Interviewer: The target is a DUF234 domain-containing protein from an unclassified Methanothrix: MTRSPPCIRNLESRFPRAARYLRSRGFRWLSNDQIWAHVLPLLMDASGKATSRIAVWPGGLASDCMELEIEPAGRMLAVRIWIGEIKSEKRLMTLNQLLESYHFLAEMAASSYESPGLVRISSSPRE

The starting minibinder is: VSEFPLIAFLLFIKKIKKIEEEEGGEEGEEERRRRIRRYKRIARRFINKYFKNEPFYSHLLSLLQ

Folding the sequences together gives this model.
Amino acid sequence: MTRSPPCIRNLESRFPRAARYLRSRGFRWLSNDQIWAHVLPLLMDASGKATSRIAVWPGGLASDCMELEIEPAGRMLAVRIWIGEIKSEKRLMTLNQLLESYHFLAEMAASSYESPGLVRISSSPRE
Amino acid sequence: VSEFPLIAFLLFIKKIKKIEEEEGGEEGEEERRRRIRRYKRIARRFINKYFKNEPFYSHLLSLLQ
Repeated sequence: MTRSPPCIRNLESRFPRAARYLRSRGFRWLSNDQIWAHVLPLLMDASGKATSRIAVWPGGLASDCMELEIEPAGRMLAVRIWIGEIKSEKRLMTLNQLLESYHFLAEMAASSYESPGLVRISSSPRE
Repeated sequence: VSEFPLIAFLLFIKKIKKIEEEEGGEEGEEERRRRIRRYKRIARRFINKYFKNEPFYSHLLSLLQ
């Protein structure tokens, strides 16, 4: 069993309609390196009041906005998950745990978009 | 590490329950029911993918009833 961090490119391959939709909205999932770039300044900020919110899904009529709200907490991160207006409590996590959370939420959001609905024309049966 | 998928999943369940408690208003009842059905389907898939080997597996499934 591989234990590599999840890869957003795998999600884009598994959910091509979601990826195309996000691109048409000017939105792209962050790579692991880009998430690192958001987090490092928070950890280095002397004020300790810096925050960042990184979106996993921009939201719309058919789906909720999904975000991670991130604050520094010493050498760790205090992170809150948002799905629409519903929020979690803040939890202490490492950067690796944040990467896993981002990928998990991205998969949930992409799955929600790709699910069959009224807009899906049944050109062939699934089974 | 294994804690974070569970936290995200439980928040998703909370969202489903909040949608179930909303009154129709101008949004339309059919759209609301479609969202709930879609979200429950996704939640079941995720339980099976991430939690099928956990002792609380049956409990998570019961939350979607």

Designer: All structures here are computed, and so is every verdict on whether a change helps, harms or maintains binding.

Interviewer: What does K15R do in the binder's first helix?

Designer: K15 forms salt bridges with the target's D64 and E85 and rests against I83 and I86. By the model, the mutant is about as likely to bind, so the starting design remains the running best. Arginine keeps D64 and I83 but loses E85 and I86, and the binder's R38 drops a hydrogen bond to the target's S112. The conserved positive charge may be enough to compensate.

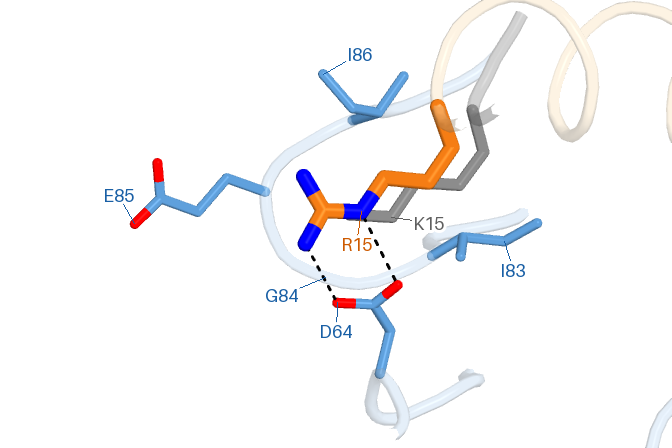
K15R beside the target's D64 and I83 to I86, with the old side chain gray, the new one orange and target residues blue. Here and below, any dashes link polar atoms that lie close in one sampled model; the text counts only contacts that most of the models share.

Interviewer: What about L11W together with R45Q?

Designer: L11 nestles among the target's I81, I83, I86, K87 and S88, while R45, in the second helix, grazes S111. The model finds this mutant less likely to bind and cannot place it reliably. Tryptophan may be too bulky for the leucine's site, but the two effects cannot be separated.

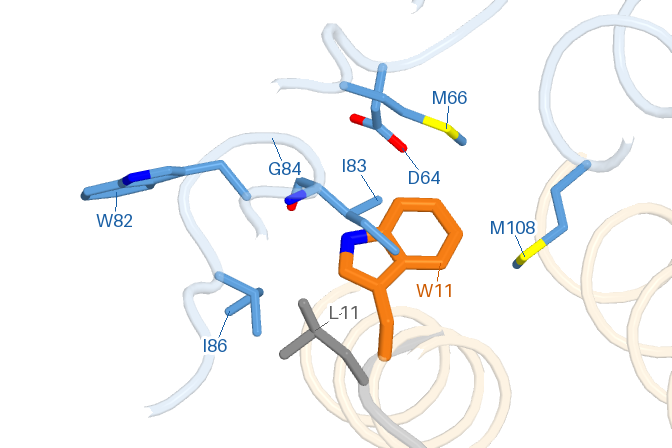
L11W, overlaid on the earlier pose, near the target's W82, I83 and I86.

Interviewer: And K15Q?

Designer: This replaces the lysine that pairs with the target's D64 and E85. Binding becomes less likely, by the model, and the pose is uncertain. Glutamine gives up the charge, perhaps without offering enough nonpolar surface in exchange.

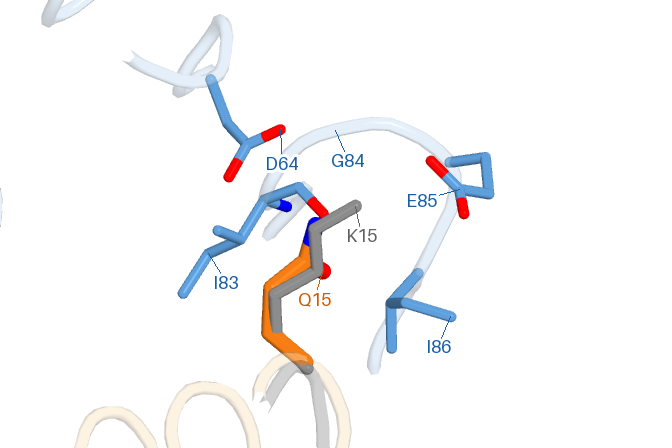
K15Q, overlaid on the earlier pose, near the target's D64, I83 and E85.

Interviewer: How does R38A fare?

Designer: R38, in the second helix, hydrogen-bonds to the target's S112, including its backbone. The predicted chance of binding is about the same, and the running best stands. There is no dependable pose, but since alanine cannot make those bonds, they seem dispensable.

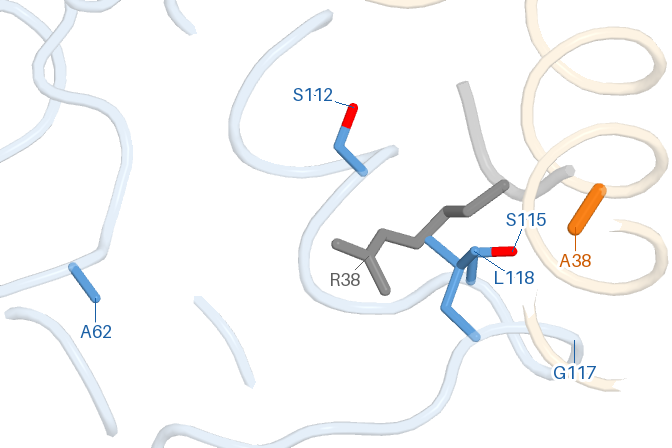
R38A near the target's S112, S115 and L118.

Interviewer: What happens with F4S?

Designer: F4, early in the first helix, lies against M93 on a target strand. This mutant is less likely to bind, by the model. Its placement is unresolved, though a small polar serine would presumably leave the greasy methionine uncovered.

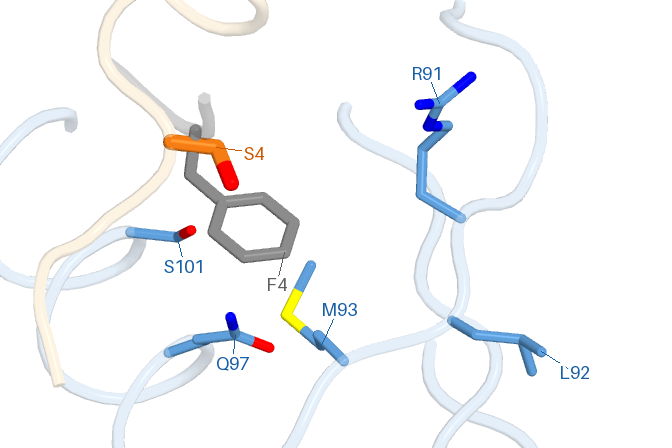
F4S, overlaid on the earlier pose, near the target's R91, M93 and Q97.

Interviewer: And F46E, in the second helix?

Designer: F46 leans on F104, E107 and M108 of a target helix. The model rates binding about equally likely, so the replacement is not kept. That is surprising for an acid introduced near E107, and without a trustworthy pose I can only infer that the ring is not essential.

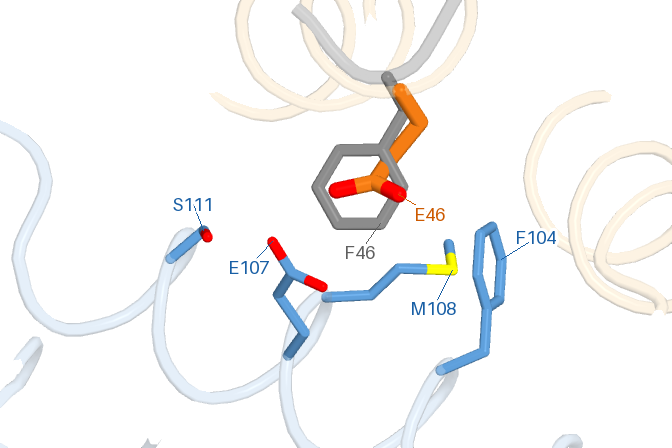
F46E, overlaid on the earlier pose, near the target's F104, E107 and M108.

Interviewer: What does F12P do?

Designer: F12 contacts the target's I83 and M108 from the first helix. The mutant comes out less likely to bind in the model, with no clear docking position. Proline removes the large ring and lacks the backbone hydrogen a helix needs, and either could matter.

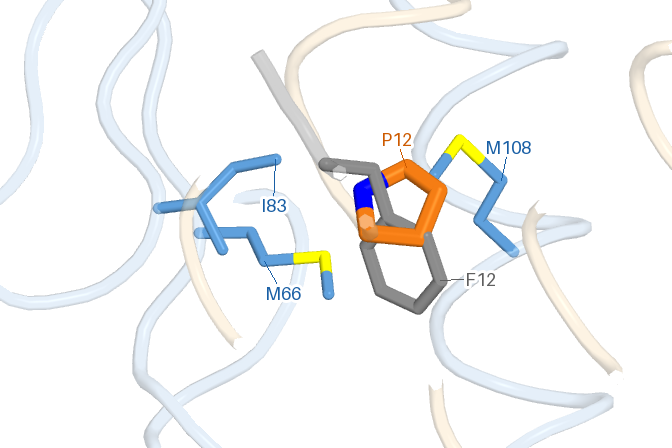
F12P, overlaid on the earlier pose, near the target's M66, I83 and M108.

Interviewer: Suppose F12L is combined with K15Y.

Designer: Both original residues touch the target's I83, with F12 also reaching M108 and K15 the acidic D64 and E85. By the model, the pair makes binding less likely. The arrangement is uncertain, and the cause could be the smaller leucine, the tyrosine or both.

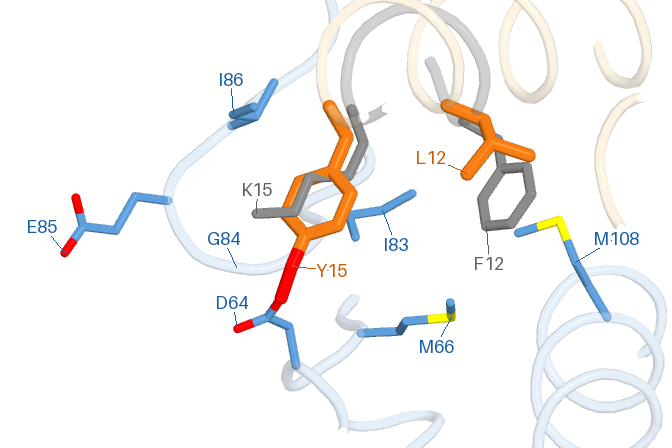
F12L and K15Y near the target's D64, I83, I86 and M108.

Interviewer: And K15G?

Designer: That removes the side chain spanning the target's D64, E85, I83 and I86. The mutant is less likely to bind, according to the model, which settles on no pose. Glycine offers neither charge nor nonpolar cover, and it tends to loosen helices.

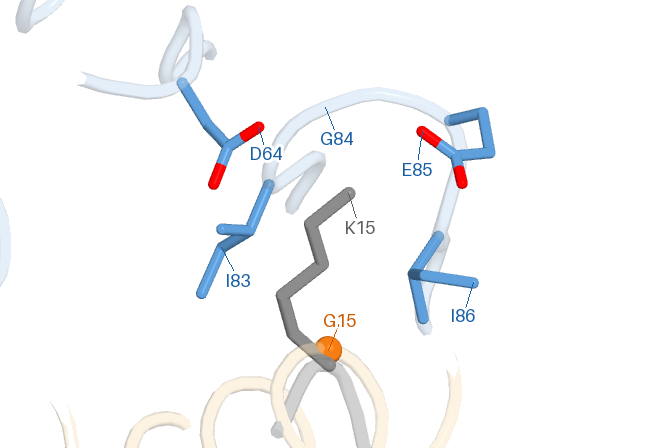
K15G, overlaid on the earlier pose, near the target's D64, E85 and I86.

Interviewer: What about E30Q?

Designer: E30, in the second helix, has no lasting contact with the target. The modelled likelihood of binding is essentially unchanged, and the starting design stays in place. The pose is doubtful, but this charge probably has little part in recognition.

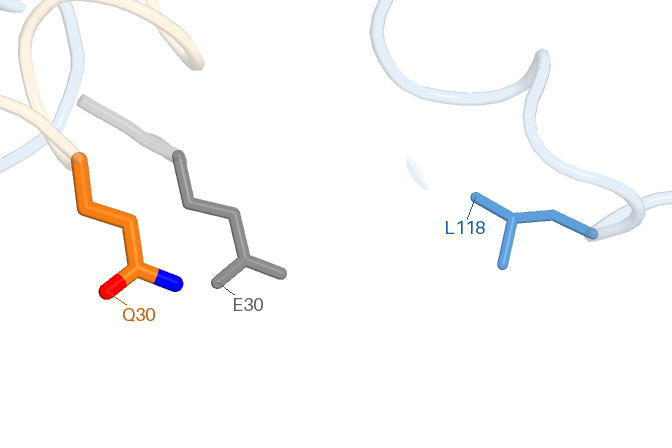
E30Q with the target's L118.

Interviewer: How do P5H and K15F fare together?

Designer: In the first helix, P5 touches the target's F104, and K15 holds its salt bridges to D64 and E85. This mutant is more likely to bind, by the model, and becomes the running best. H5 still meets F104, while F15 lies against D64, I83 and I86. The binder's F4, A8 and F9 gain contacts with R91, L105 and F104 respectively, although R38 loses a hydrogen bond to S112 and I42 loses touch with it.

Nonpolar cover over the isoleucines may substitute for the salt bridges, and histidine may help seat the helix. Neither replacement appears alone, so neither can claim the credit.

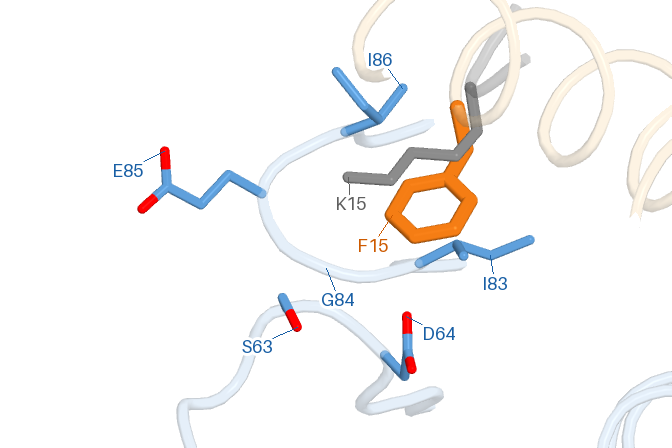
K15F near the target's D64, I83 and I86.

Interviewer: What does R45I do on that background?

Designer: In the running best, R45 rests against the target's P116. The model makes the mutant more likely to bind, so it is carried forward. I45 has no persistent partner on the target, however, and the contacts do not explain the gain.

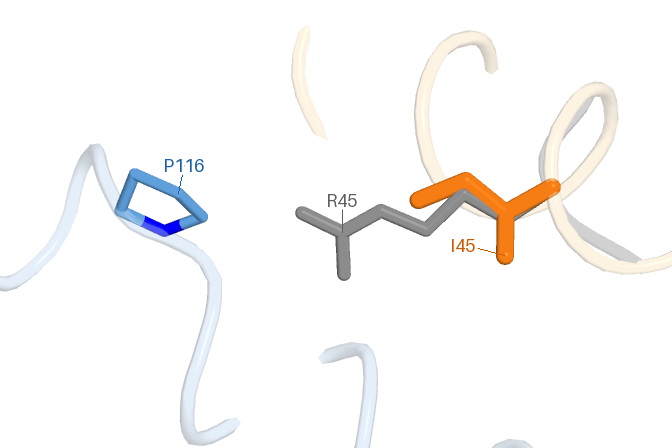
R45I near the target's P116.

Interviewer: And R41T, one helical turn away?

Designer: R41 only brushes the target's P116 and G117. Binding is about as likely as before, by the model, and arginine stays. Threonine makes no regular contact, suggesting that the light touch contributes little.

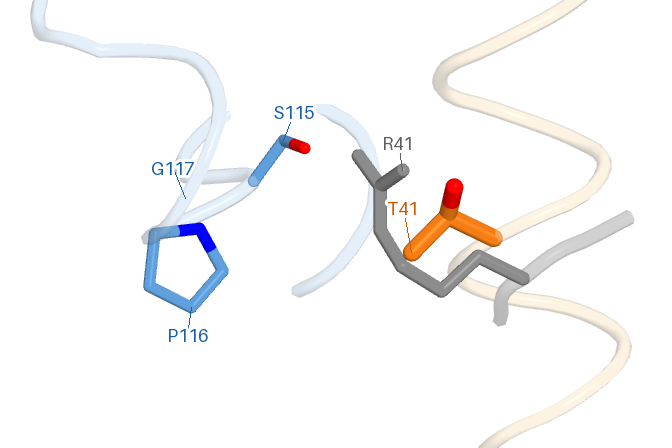
R41T near the target's S115, P116 and G117.

Interviewer: What comes of F46T?

Designer: The binder's F46 still sits against the target's F104, E107 and M108. With threonine, the model judges binding more likely, giving a new running best. T46 keeps F104 and M108 but leaves E107. The binder's I42 shifts from S111 to M108 and I45 picks up S111, while L11 loses W82 and R38 loses its backbone hydrogen bond to S112. A smaller side chain may let the second helix settle differently, which fits the earlier hint from glutamate that the ring is expendable.

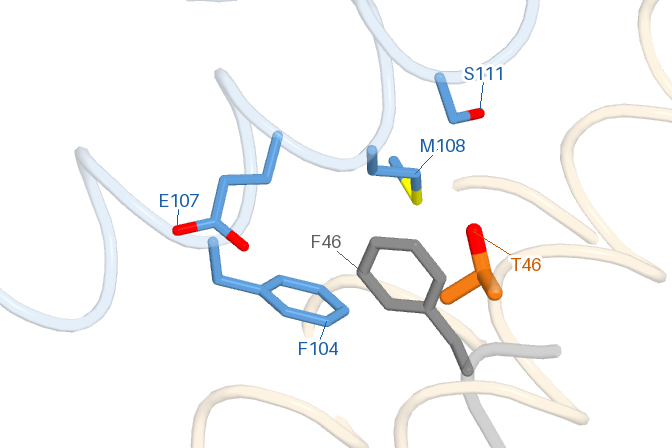
F46T near the target's F104, E107, M108 and S111.

Interviewer: And F12M?

Designer: The binder's F12 now touches the target's M66, I83 and M108. This mutant is far less likely to bind, by the model, and is set aside. Methionine retains only M108, and the binder's F4 shifts from Q97 toward I81, S101 and F104. A flexible chain apparently cannot fill the space as the broad ring does, consistent with the declines in the proline and leucine mutants.

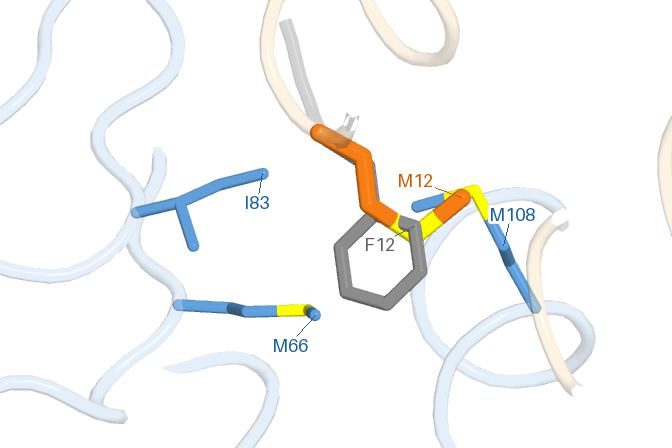
F12M near the target's M66, I83 and M108.

Interviewer: What about R41K?

Designer: In the running best, R41 lies against the target's L118. The model sees about the same chance of binding, so arginine is retained. Lysine finds no stable partner, while the binder's L11 regains W82. As with threonine, the position seems peripheral.

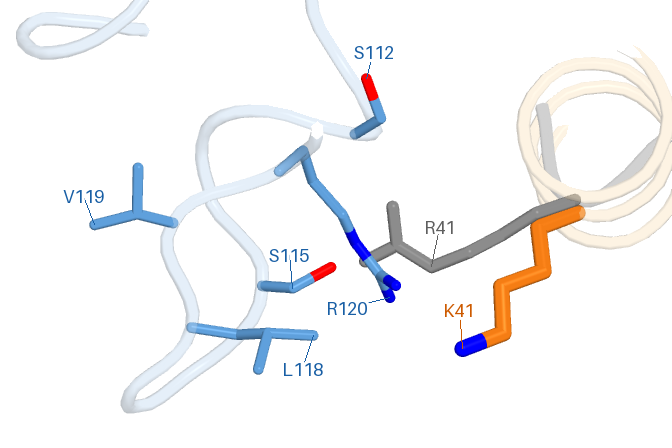
R41K near the target's S112, S115 and L118.

Interviewer: Which design is best overall?

Designer: The one carrying P5H, K15F, R45I and F46T. By the model it is far more likely to bind than the start, and its interface is confidently predicted: VSEFHLIAFLLFIKFIKKIEEEEGGEEGEEERRRRIRRYKRIARITINKYFKNEPFYSHLLSLLQ

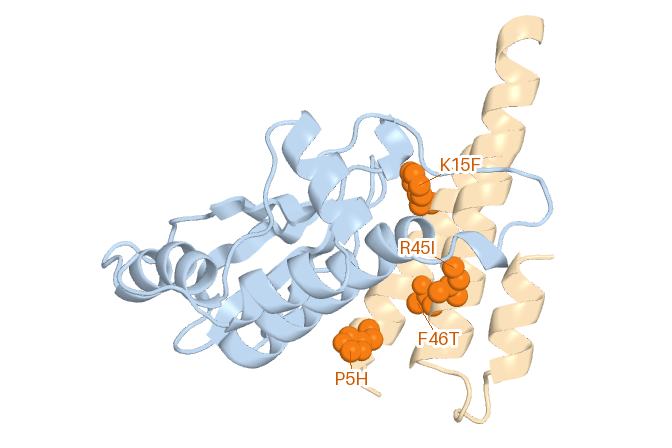
The final complex, with the target pale blue, the binder pale orange and side chains that differ from the start as orange spheres.

Interviewer: What does this target want from a binder?

Designer: The predictions favor a largely nonpolar first helix, with phenylalanine at 12 against the target's M66, I83 and M108, and another at 4 against M93. L11 sits by I81, I83 and I86, though its only replacement came paired with another. F15 against I83 and H5 against F104 are favored in combination.

On the second helix, they favor a compact threonine at 46 against the target's F104 and M108, and isoleucine at 45 near S111. Polar links persist from the binder's E3 to R91, Y39 to D64, and K49 and Y50 to E107, but their importance is untested. Binder positions 30, 38 and 41 appear tolerant.

The predictions argue against giving up the ring at 12, serine at 4, glutamine or glycine at 15 and, less certainly, tryptophan at 11.